# Minibinder design against methyl-coenzyme M reductase II operon protein D

The target is methyl-coenzyme M reductase II operon protein D from the Methanomada group.

Target sequence: MMSETGFIDVKIFPQRLLKPETAEKLLNRIYELEGIVRVLVHGPSIPDRVYYGPARGTEVNHSDRRKITVRGEEFELRVKVGEIIVGMLPETLEEKMETIEEILDEVLPCSYKVFIGAFTKKDITISDYLKYGLKFEEKIDPRVIGMVDPSSRMKDTVVNIK

Starting binder sequence: GREMTPEEAEERIRILDEVIDELMANPDSDDDEIRMLEWMRFDFQLVRNGIIEPGDEKVEKLREEFFEYMERRR

Backbone model:
């Protein structure tokens, strides 16, 4: 029943783009839990240069393009933080989901939605069936759930935090 | 109402990606506008993936929201 990787993704999709300080706090709180396999940060890419208009070609110095510290290591954000994808063992999800929601309620300055799925892998997990129902697989190529959209004209920077 | 095919949803996603890229390249752009487009984009992904039924009432609202935004943009 489990995928080859053996973990499930929890996608956290806040109502607003998160400031680096908020993302940093959230990630460090999440990593206090045991059983977190890895976390991905994803969102719209912050370009290094203006691509359109009369200022085209000039350098972009965006305040949200900066480093965050998670578990004592620095990671450069090259995206605005639009979603956070937390990989965890199925047992961890069952045990810790309430705690994760408490962390989200405490840290996030806005409402949010949580989705359980296979957002970074090609196979549907049991959690997808619980969230989306058994008919889900009859209507969807399961290998598209959780894919980073390849149609972006700029490469997304994904921060892989282990 | 009219059903939305996965191909139509994907085209809407592509258009939204172009708009988001344009906004991201302009440092004066409003984060709330970008985020609203990202939520719309996510809803189109749910339609493309069949999580929202193609004939769902929400699809009609999504088309209206998209059209209204694109009209205001012009």
């Amino acid at each position: 029943m489990m995928s080859e990787t053996g973990f499930i993704d929890v996608k956290i999709f806040p109502q607003r783009l998160l400031k680096p300080e908020t993302a940093e706090k959230l990630l460090n709180r999440i990593y206090e839990l045991e059983g977190i396999v890895r976390v991905l940060v994803h969102g719209p890419s912050i370009p290094d240069r203006v691509y359109y208009g009369p200022a085209r070609g000039t350098e972009v110095n965006h305040s949200d393009r900066r480093k965050i510290t998670v578990r004592g290591e620095e990671f450069e954000l090259r995206v605005k933080v639009g979603e956070i994808i937390v990989g965890m063992l199925p047992e961890t999800l069952e045990e810790k989901m309430e705690t994760i929601e408490e962390i989200l309620d405490e840290v996030l300055p806005c409402s949010y939605k949580v989705f359980i799925g296979a957002f970074t892998k090609k196979d549907i997990t049991i959690s997808d069936y619980l969230k989306y129902g058994l008919k889900f697989e009859e209507k969807i190529d399961p290998r598209v759930i959780g894919m980073v959209d390849p149609s972006s004209r700029m490469k997304d920077t994904v921060v892989n935090i282990k | 109402g009219r059903e939305m095919t996965p191909e139509e949803a994907e085209e809407r996603i592509r258009i939204l990606d172009e708009v988001i890229d344009e906004l991201m390249a302009n440092p004066d752009s409003d984060d709330d506008e970008i985020r609203m487009l990202e939520w719309m984009r996510f809803d189109f992904q749910l339609v493309r993936n069949g999580i929202i039924e193609p004939g769902d009432e929400k699809v009609e609202k999504l088309r209206e929201e998209f059209f209204e935004y694109m009209e205001r943009r012009r």

Every structure here is computed, and every effect on binding is a judgment drawn from a predicted interface, not a measurement.

## Where the binder's first two helices meet

Round 1 makes the replacements E18Q/D32Q in the starting design. Binder E18, on helix 1, has no lasting contact with the target, while D32, on helix 2, forms a salt bridge with target R16. My read on the prediction is a probable loss in affinity. Q18 also stays clear of the target, Q32 only grazes target R16 and L17, and the binder shifts position, picking up contacts elsewhere. The missing salt bridge is the likely cost, though the two replacements are not separated. The starting design remains the working design.

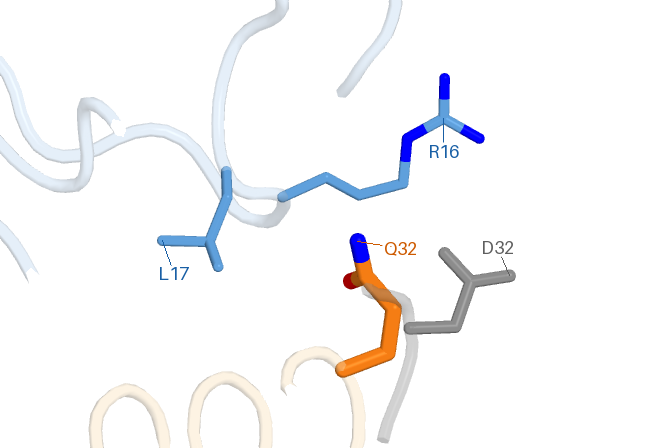
D32Q beside target R16 and L17, with the old side chain in gray, the new one in orange and target residues in blue. Here and below, any dashes link polar atoms that lie close in one sampled model; a bond that most other predictions lack is treated as absent in the text.

Round 2 tries D31E. Binder D31 rests against target L17 and forms a salt bridge with K80, close to the target's like-charged D64. What D31E does, basically, is reduce predicted binding sharply. No reliable bound arrangement emerges. The charge is unchanged, so length may be the problem: an extra methylene could carry the carboxylate away from K80 or toward D64. D31 stays.

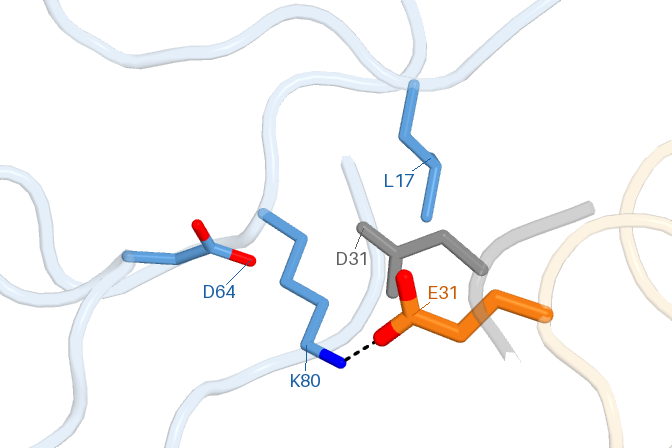
D31E with target L17, D64 and K80.

In round 3 the binder is altered by A25D, at the end of helix 1, where the alanine makes no consistent contact. Its modelled grip on the target is thereby greatly loosened. The complex cannot be placed with any certainty. Target P47, Y51 and Y52 lie nearby, and a carboxylate would plausibly pay to shed its water beside those rings. The replacement is dropped.

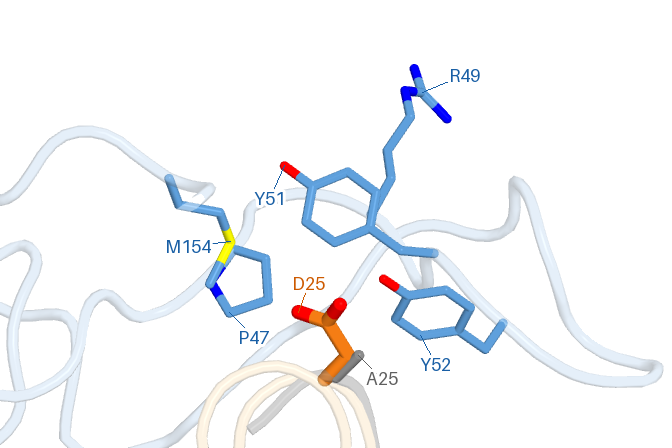
A25D laid onto the earlier design's pose, near target P47, R49, Y51 and Y52.

## The middle of helix 2

Round 4 tests R35E. Binder R35 lies against target F13, R16, L17 and G82 and hydrogen-bonds to the backbone of P14 and G82. Applied to this binder, R35E yields a far looser binder in the prediction, with no dependable binding geometry. Arginine can donate hydrogen bonds to backbone carbonyls and glutamate cannot, which probably explains the loss. The working design is unchanged.

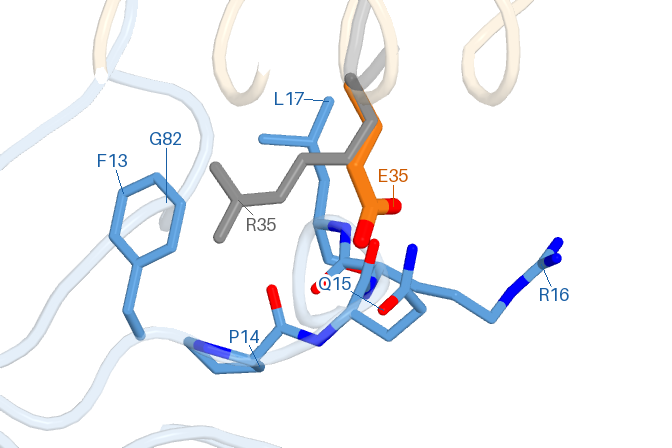
R35E laid onto the earlier design's pose, among target F13, P14, R16, L17 and G82.

Round 5 tries R35Q/E38F, changing the same arginine along with binder E38, which touches only target P44. Binding to the target rises, per the model. Q35 keeps both backbone hydrogen bonds and still meets R16, L17 and G82, while F38 spreads across target F13, G43, G82, E83 and M154. Binder Q45 also gains a hydrogen bond to the backbone of target M147. The amide seems able to do the arginine's bonding, and a flat ring suits a surface where glycines leave the backbone exposed. Credit belongs to the pair, and both enter the working design.

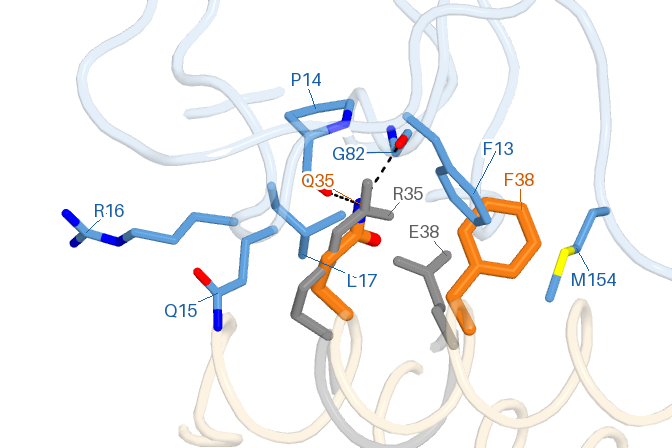
R35Q/E38F with target F13, P14, R16, L17, G82 and M154.

Round 6 makes M36R, at a binder position with no persistent target contact. The M36R variant is predicted to bind more tightly than the working design. R36 does not reach the target either, and two contacts disappear, binder D21 with target R153 and binder F38 with target M154. The contacts do not explain the gain. R36 is carried forward.

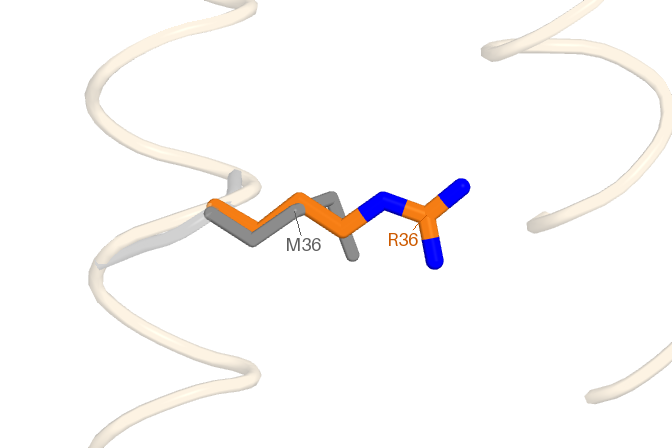
M36R, with no target residue close enough to draw.

## Helix 1 and the start of helix 2

Round 7 combines L16I/A25F. Binder L16 is away from the interface, and A25 now just brushes target P47, V50 and Y52. My read on this pair is a probable gain in predicted affinity. I16 remains out of contact, but F25 settles against target P47, V50, Y51 and Y52, and binder P27 comes to touch target H62. A patch that welcomes an aromatic ring would also account for the aspartate result in round 3. F25 is the likelier contributor, although it is not tested alone. Both replacements are kept.

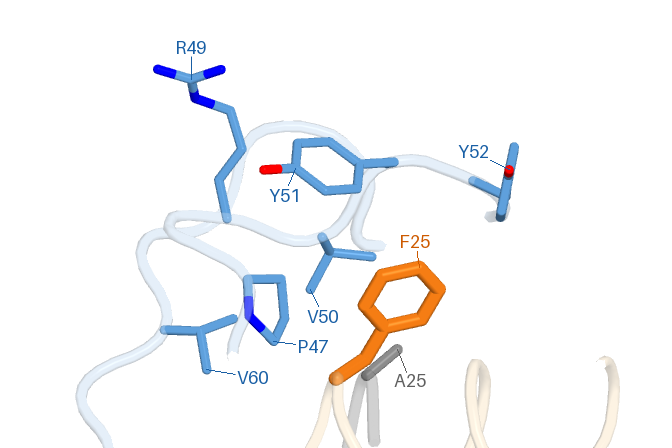
A25F against target P47, V50, Y51 and Y52.

Round 8 returns to binder D32, the salt-bridge partner of target R16, with D32G. In the model, this replacement reduces binding heavily. G32 makes no regular contact with the target. As in round 1, losing the carboxylate goes with a poorer result, and glycine may also fray the start of helix 2. D32 stays.

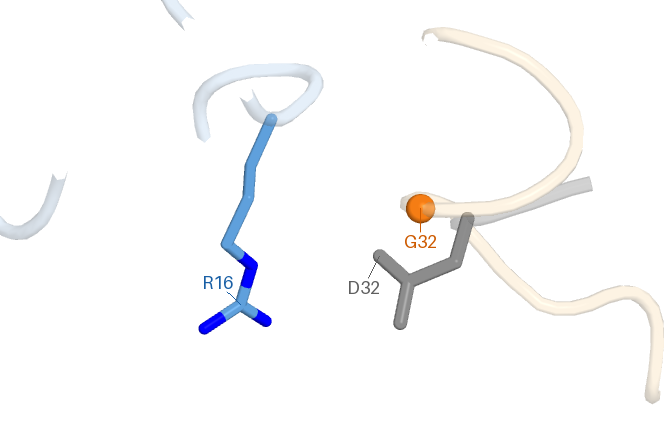
D32G beside target R16.

In round 9 the binder is altered by D17S, where the aspartate only skims target M154. Its predicted hold on the target is thereby much weakened, and no trustworthy complex is obtained. So light a contact does not account for so large an effect. A longer-range attraction to the nearby target R153 is one possibility. D17 is retained.

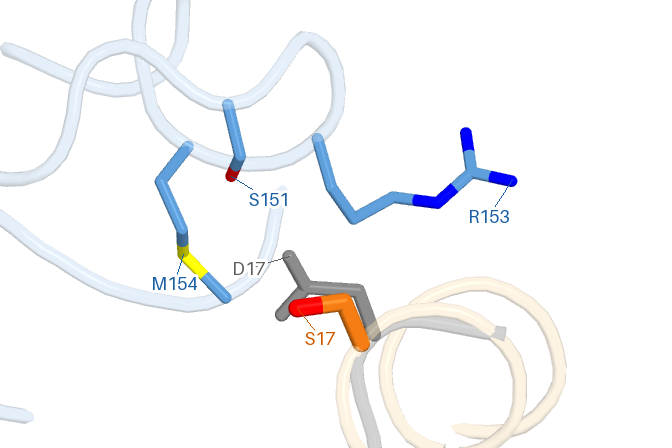
D17S laid onto the earlier design's pose, near target S151, R153 and M154.

## Along helix 2 and around the edges

Round 10 pairs F38D/N49R. Binder F38 covers target F13, H42, G43, G82 and E83, and binder N49 hydrogen-bonds to the backbone of target R143. Together the replacements yield a far looser binder in the computation, with no settled position on the target. D38 would remove the ring and put an acid near E83, while R49 would bring a positive charge toward R143. Either could be responsible, and neither is kept.

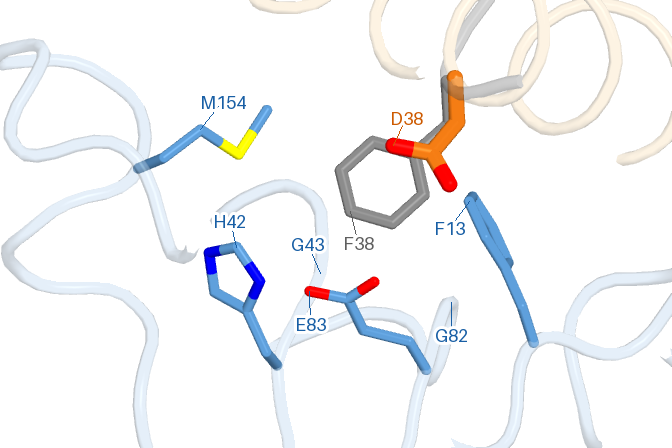
F38D laid onto the earlier design's pose, with target F13, H42, G43, G82 and E83.

Round 11 tries Q45F, replacing the binder glutamine that hydrogen-bonds to the backbone of target M147. Binding drops steeply, per the model. F45 leans on M147 but cannot make the hydrogen bond. Distant contacts go too: binder M24 and P27 lose interactions with target H62, and binder I34 leaves target P44. This site appears to need a polar group, and losing that anchor may change how the whole binder sits. Q45 stays.

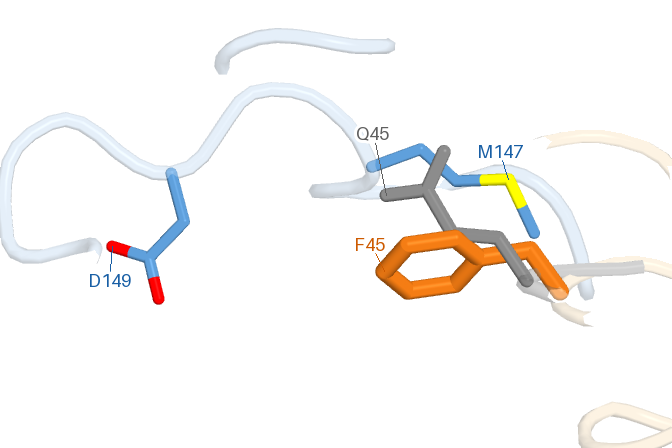
Q45F with target M147 and D149.

Round 12 makes E10Q on helix 1, where the binder glutamate has no sustained contact with the target. The E10Q variant is expected to bind more tightly than the working design. Q10 is likewise out of contact, and the only addition is that binder M24 nestles against target H62. Removing a charge from this acidic binder might help indirectly, but the contacts give no clear cause. Q10 joins the working design.

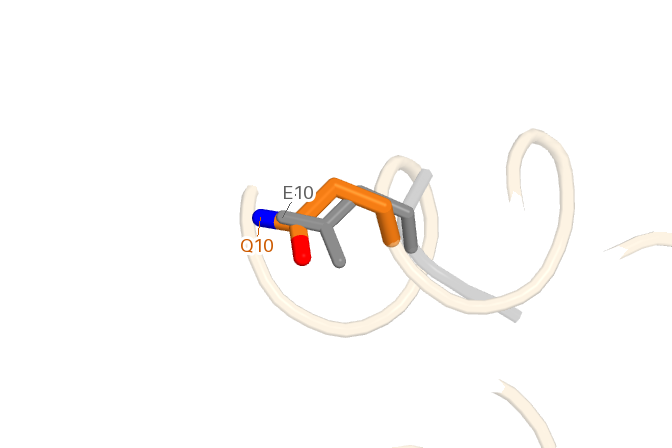
E10Q, with no target residue near enough to show.

Round 13 swaps two binder amides with Q45N/N49Q. Q45 touches target M147 and bonds to its backbone, and N49 bonds to the backbone of target R143. My read on the prediction is a probable large loss in affinity. Neither new side chain holds on to the target. Binder Q35 and W39 gain contacts with target Q15, but binder D31 loses its contact with target L17 and a salt bridge with K19. Since only side-chain lengths change, these backbone hydrogen bonds seem to depend on reach. The swap is discarded.

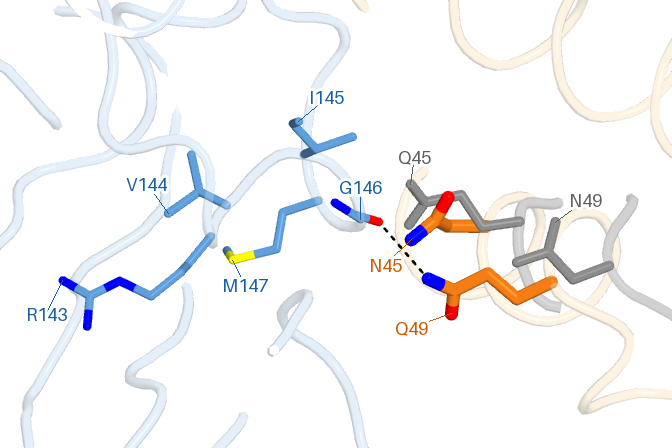
N49Q/Q45N along the target stretch from R143 to M147.

Round 14 tests Q35R/F38Q. Binder Q35 bonds to the backbone of target P14 and G82, and F38 occupies the surface around target F13 and G43. The pair cuts computed binding substantially. R35 recovers the contacts it had at the start, including both hydrogen bonds, whereas Q38 touches only target P44, as the original glutamate did. The salt bridge from binder D32 to target R16 and the hydrogen bond from binder W39 to target P14 are also lost. With position 35 still bonded, the missing ring is the likelier cause. The working design stands.

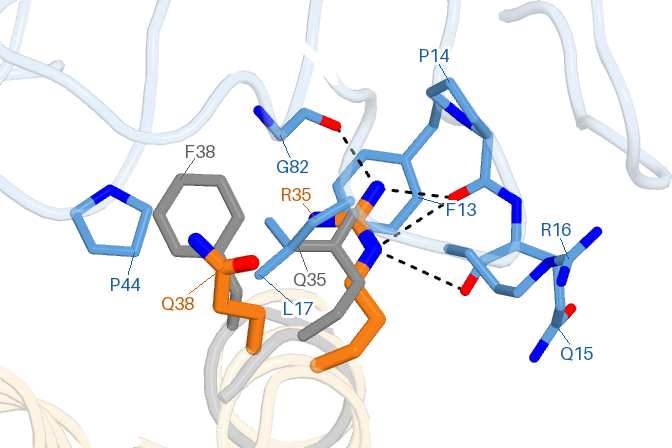
Q35R/F38Q with target F13, P14, R16, L17, P44 and G82.

In round 15 the binder is altered by F38M/N49H, which replaces the same ring and the asparagine bonded to target R143. Its modelled grip is thereby loosened by a wide margin. M38 reaches only target F13 and P44, and H49 touches target M147 without the R143 hydrogen bond. Binder M24 loses target H62, and binder F25 loses target V50. A flexible hydrophobic chain may be a poor substitute for a flat ring, though the change at 49 could matter as much. Both are set aside.

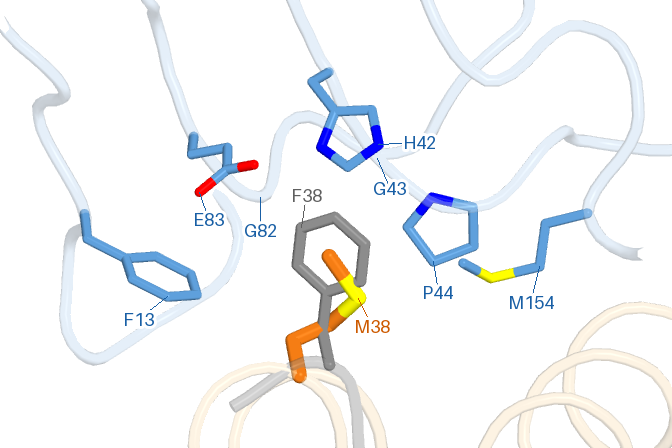
F38M with target F13, H42, G43, P44, G82 and E83.

Round 16 applies Q45R/E53R. Binder Q45 holds the backbone of target M147, and E53, in the loop after helix 2, makes only glancing contact with target R143. The result is a binder predicted to be about equivalent to the working design. R45 bonds to the backbone of both G146 and M147, while R53 stays off the target, and binder N49 and G50 lose their hydrogen bonds to R143. Gains and losses may cancel. A long donor appears acceptable at 45, but the pair is not adopted.

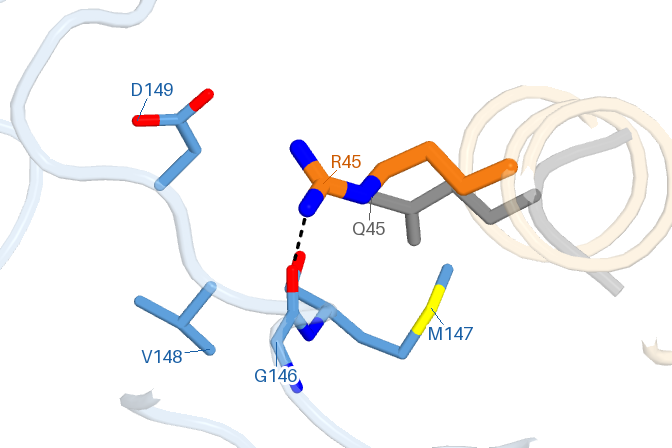
Q45R with target G146, M147, V148 and D149.

## The whole interface

The best design is the working design from round 12, carrying E10Q/L16I/A25F/R35Q/M36R/E38F. It is predicted to bind far better than the starting design, and its interface is modelled with confidence.

Final binder sequence: GREMTPEEAQERIRIIDEVIDELMFNPDSDDDEIQRLFWMRFDFQLVRNGIIEPGDEKVEKLREEFFEYMERRR

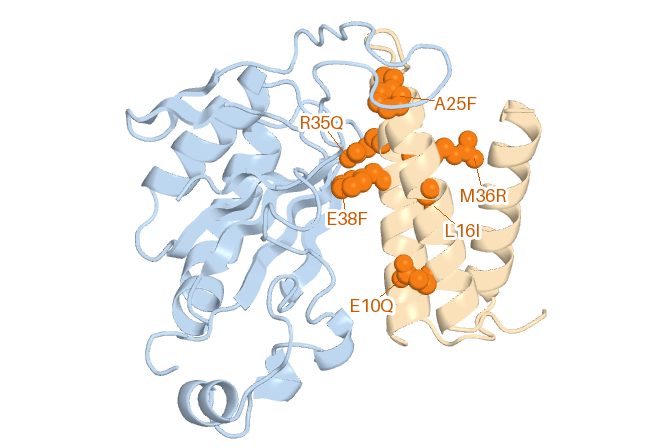
The final complex, with the target in pale blue, the binder in pale orange and side chains that differ from the start as orange spheres.

The predictions favor a binder with an aromatic center on helix 2. Binder F38 covers target F13 and the glycine-rich surface beside it, and every variant that gives up this ring fares much worse, though always alongside a second replacement. Binder W39 and F42, never varied, extend the cluster over target F13 and F115. On helix 1, binder M24 lies against target P44, I46 and P47, and an aromatic residue at 25 suits the patch formed by target P47, V50, Y51 and Y52.

Around these contacts, the predictions favor side chains that bond to exposed target backbone: glutamine or arginine at binder 35 for P14 and G82, glutamine or possibly arginine at 45 for M147, and asparagine at 49 for R143. They also favor aspartate at binder 31 for target K19 and K80, and at 32 for target R16. Binder D17, Q10 and R36 are preferred for reasons the contacts leave unclear.

The models argue against acids at binder 25 and 35, and probably at 38. They also disfavor lengthening D31, removing the charge at 32, putting phenylalanine at 45, and exchanging the amide lengths at 45 and 49.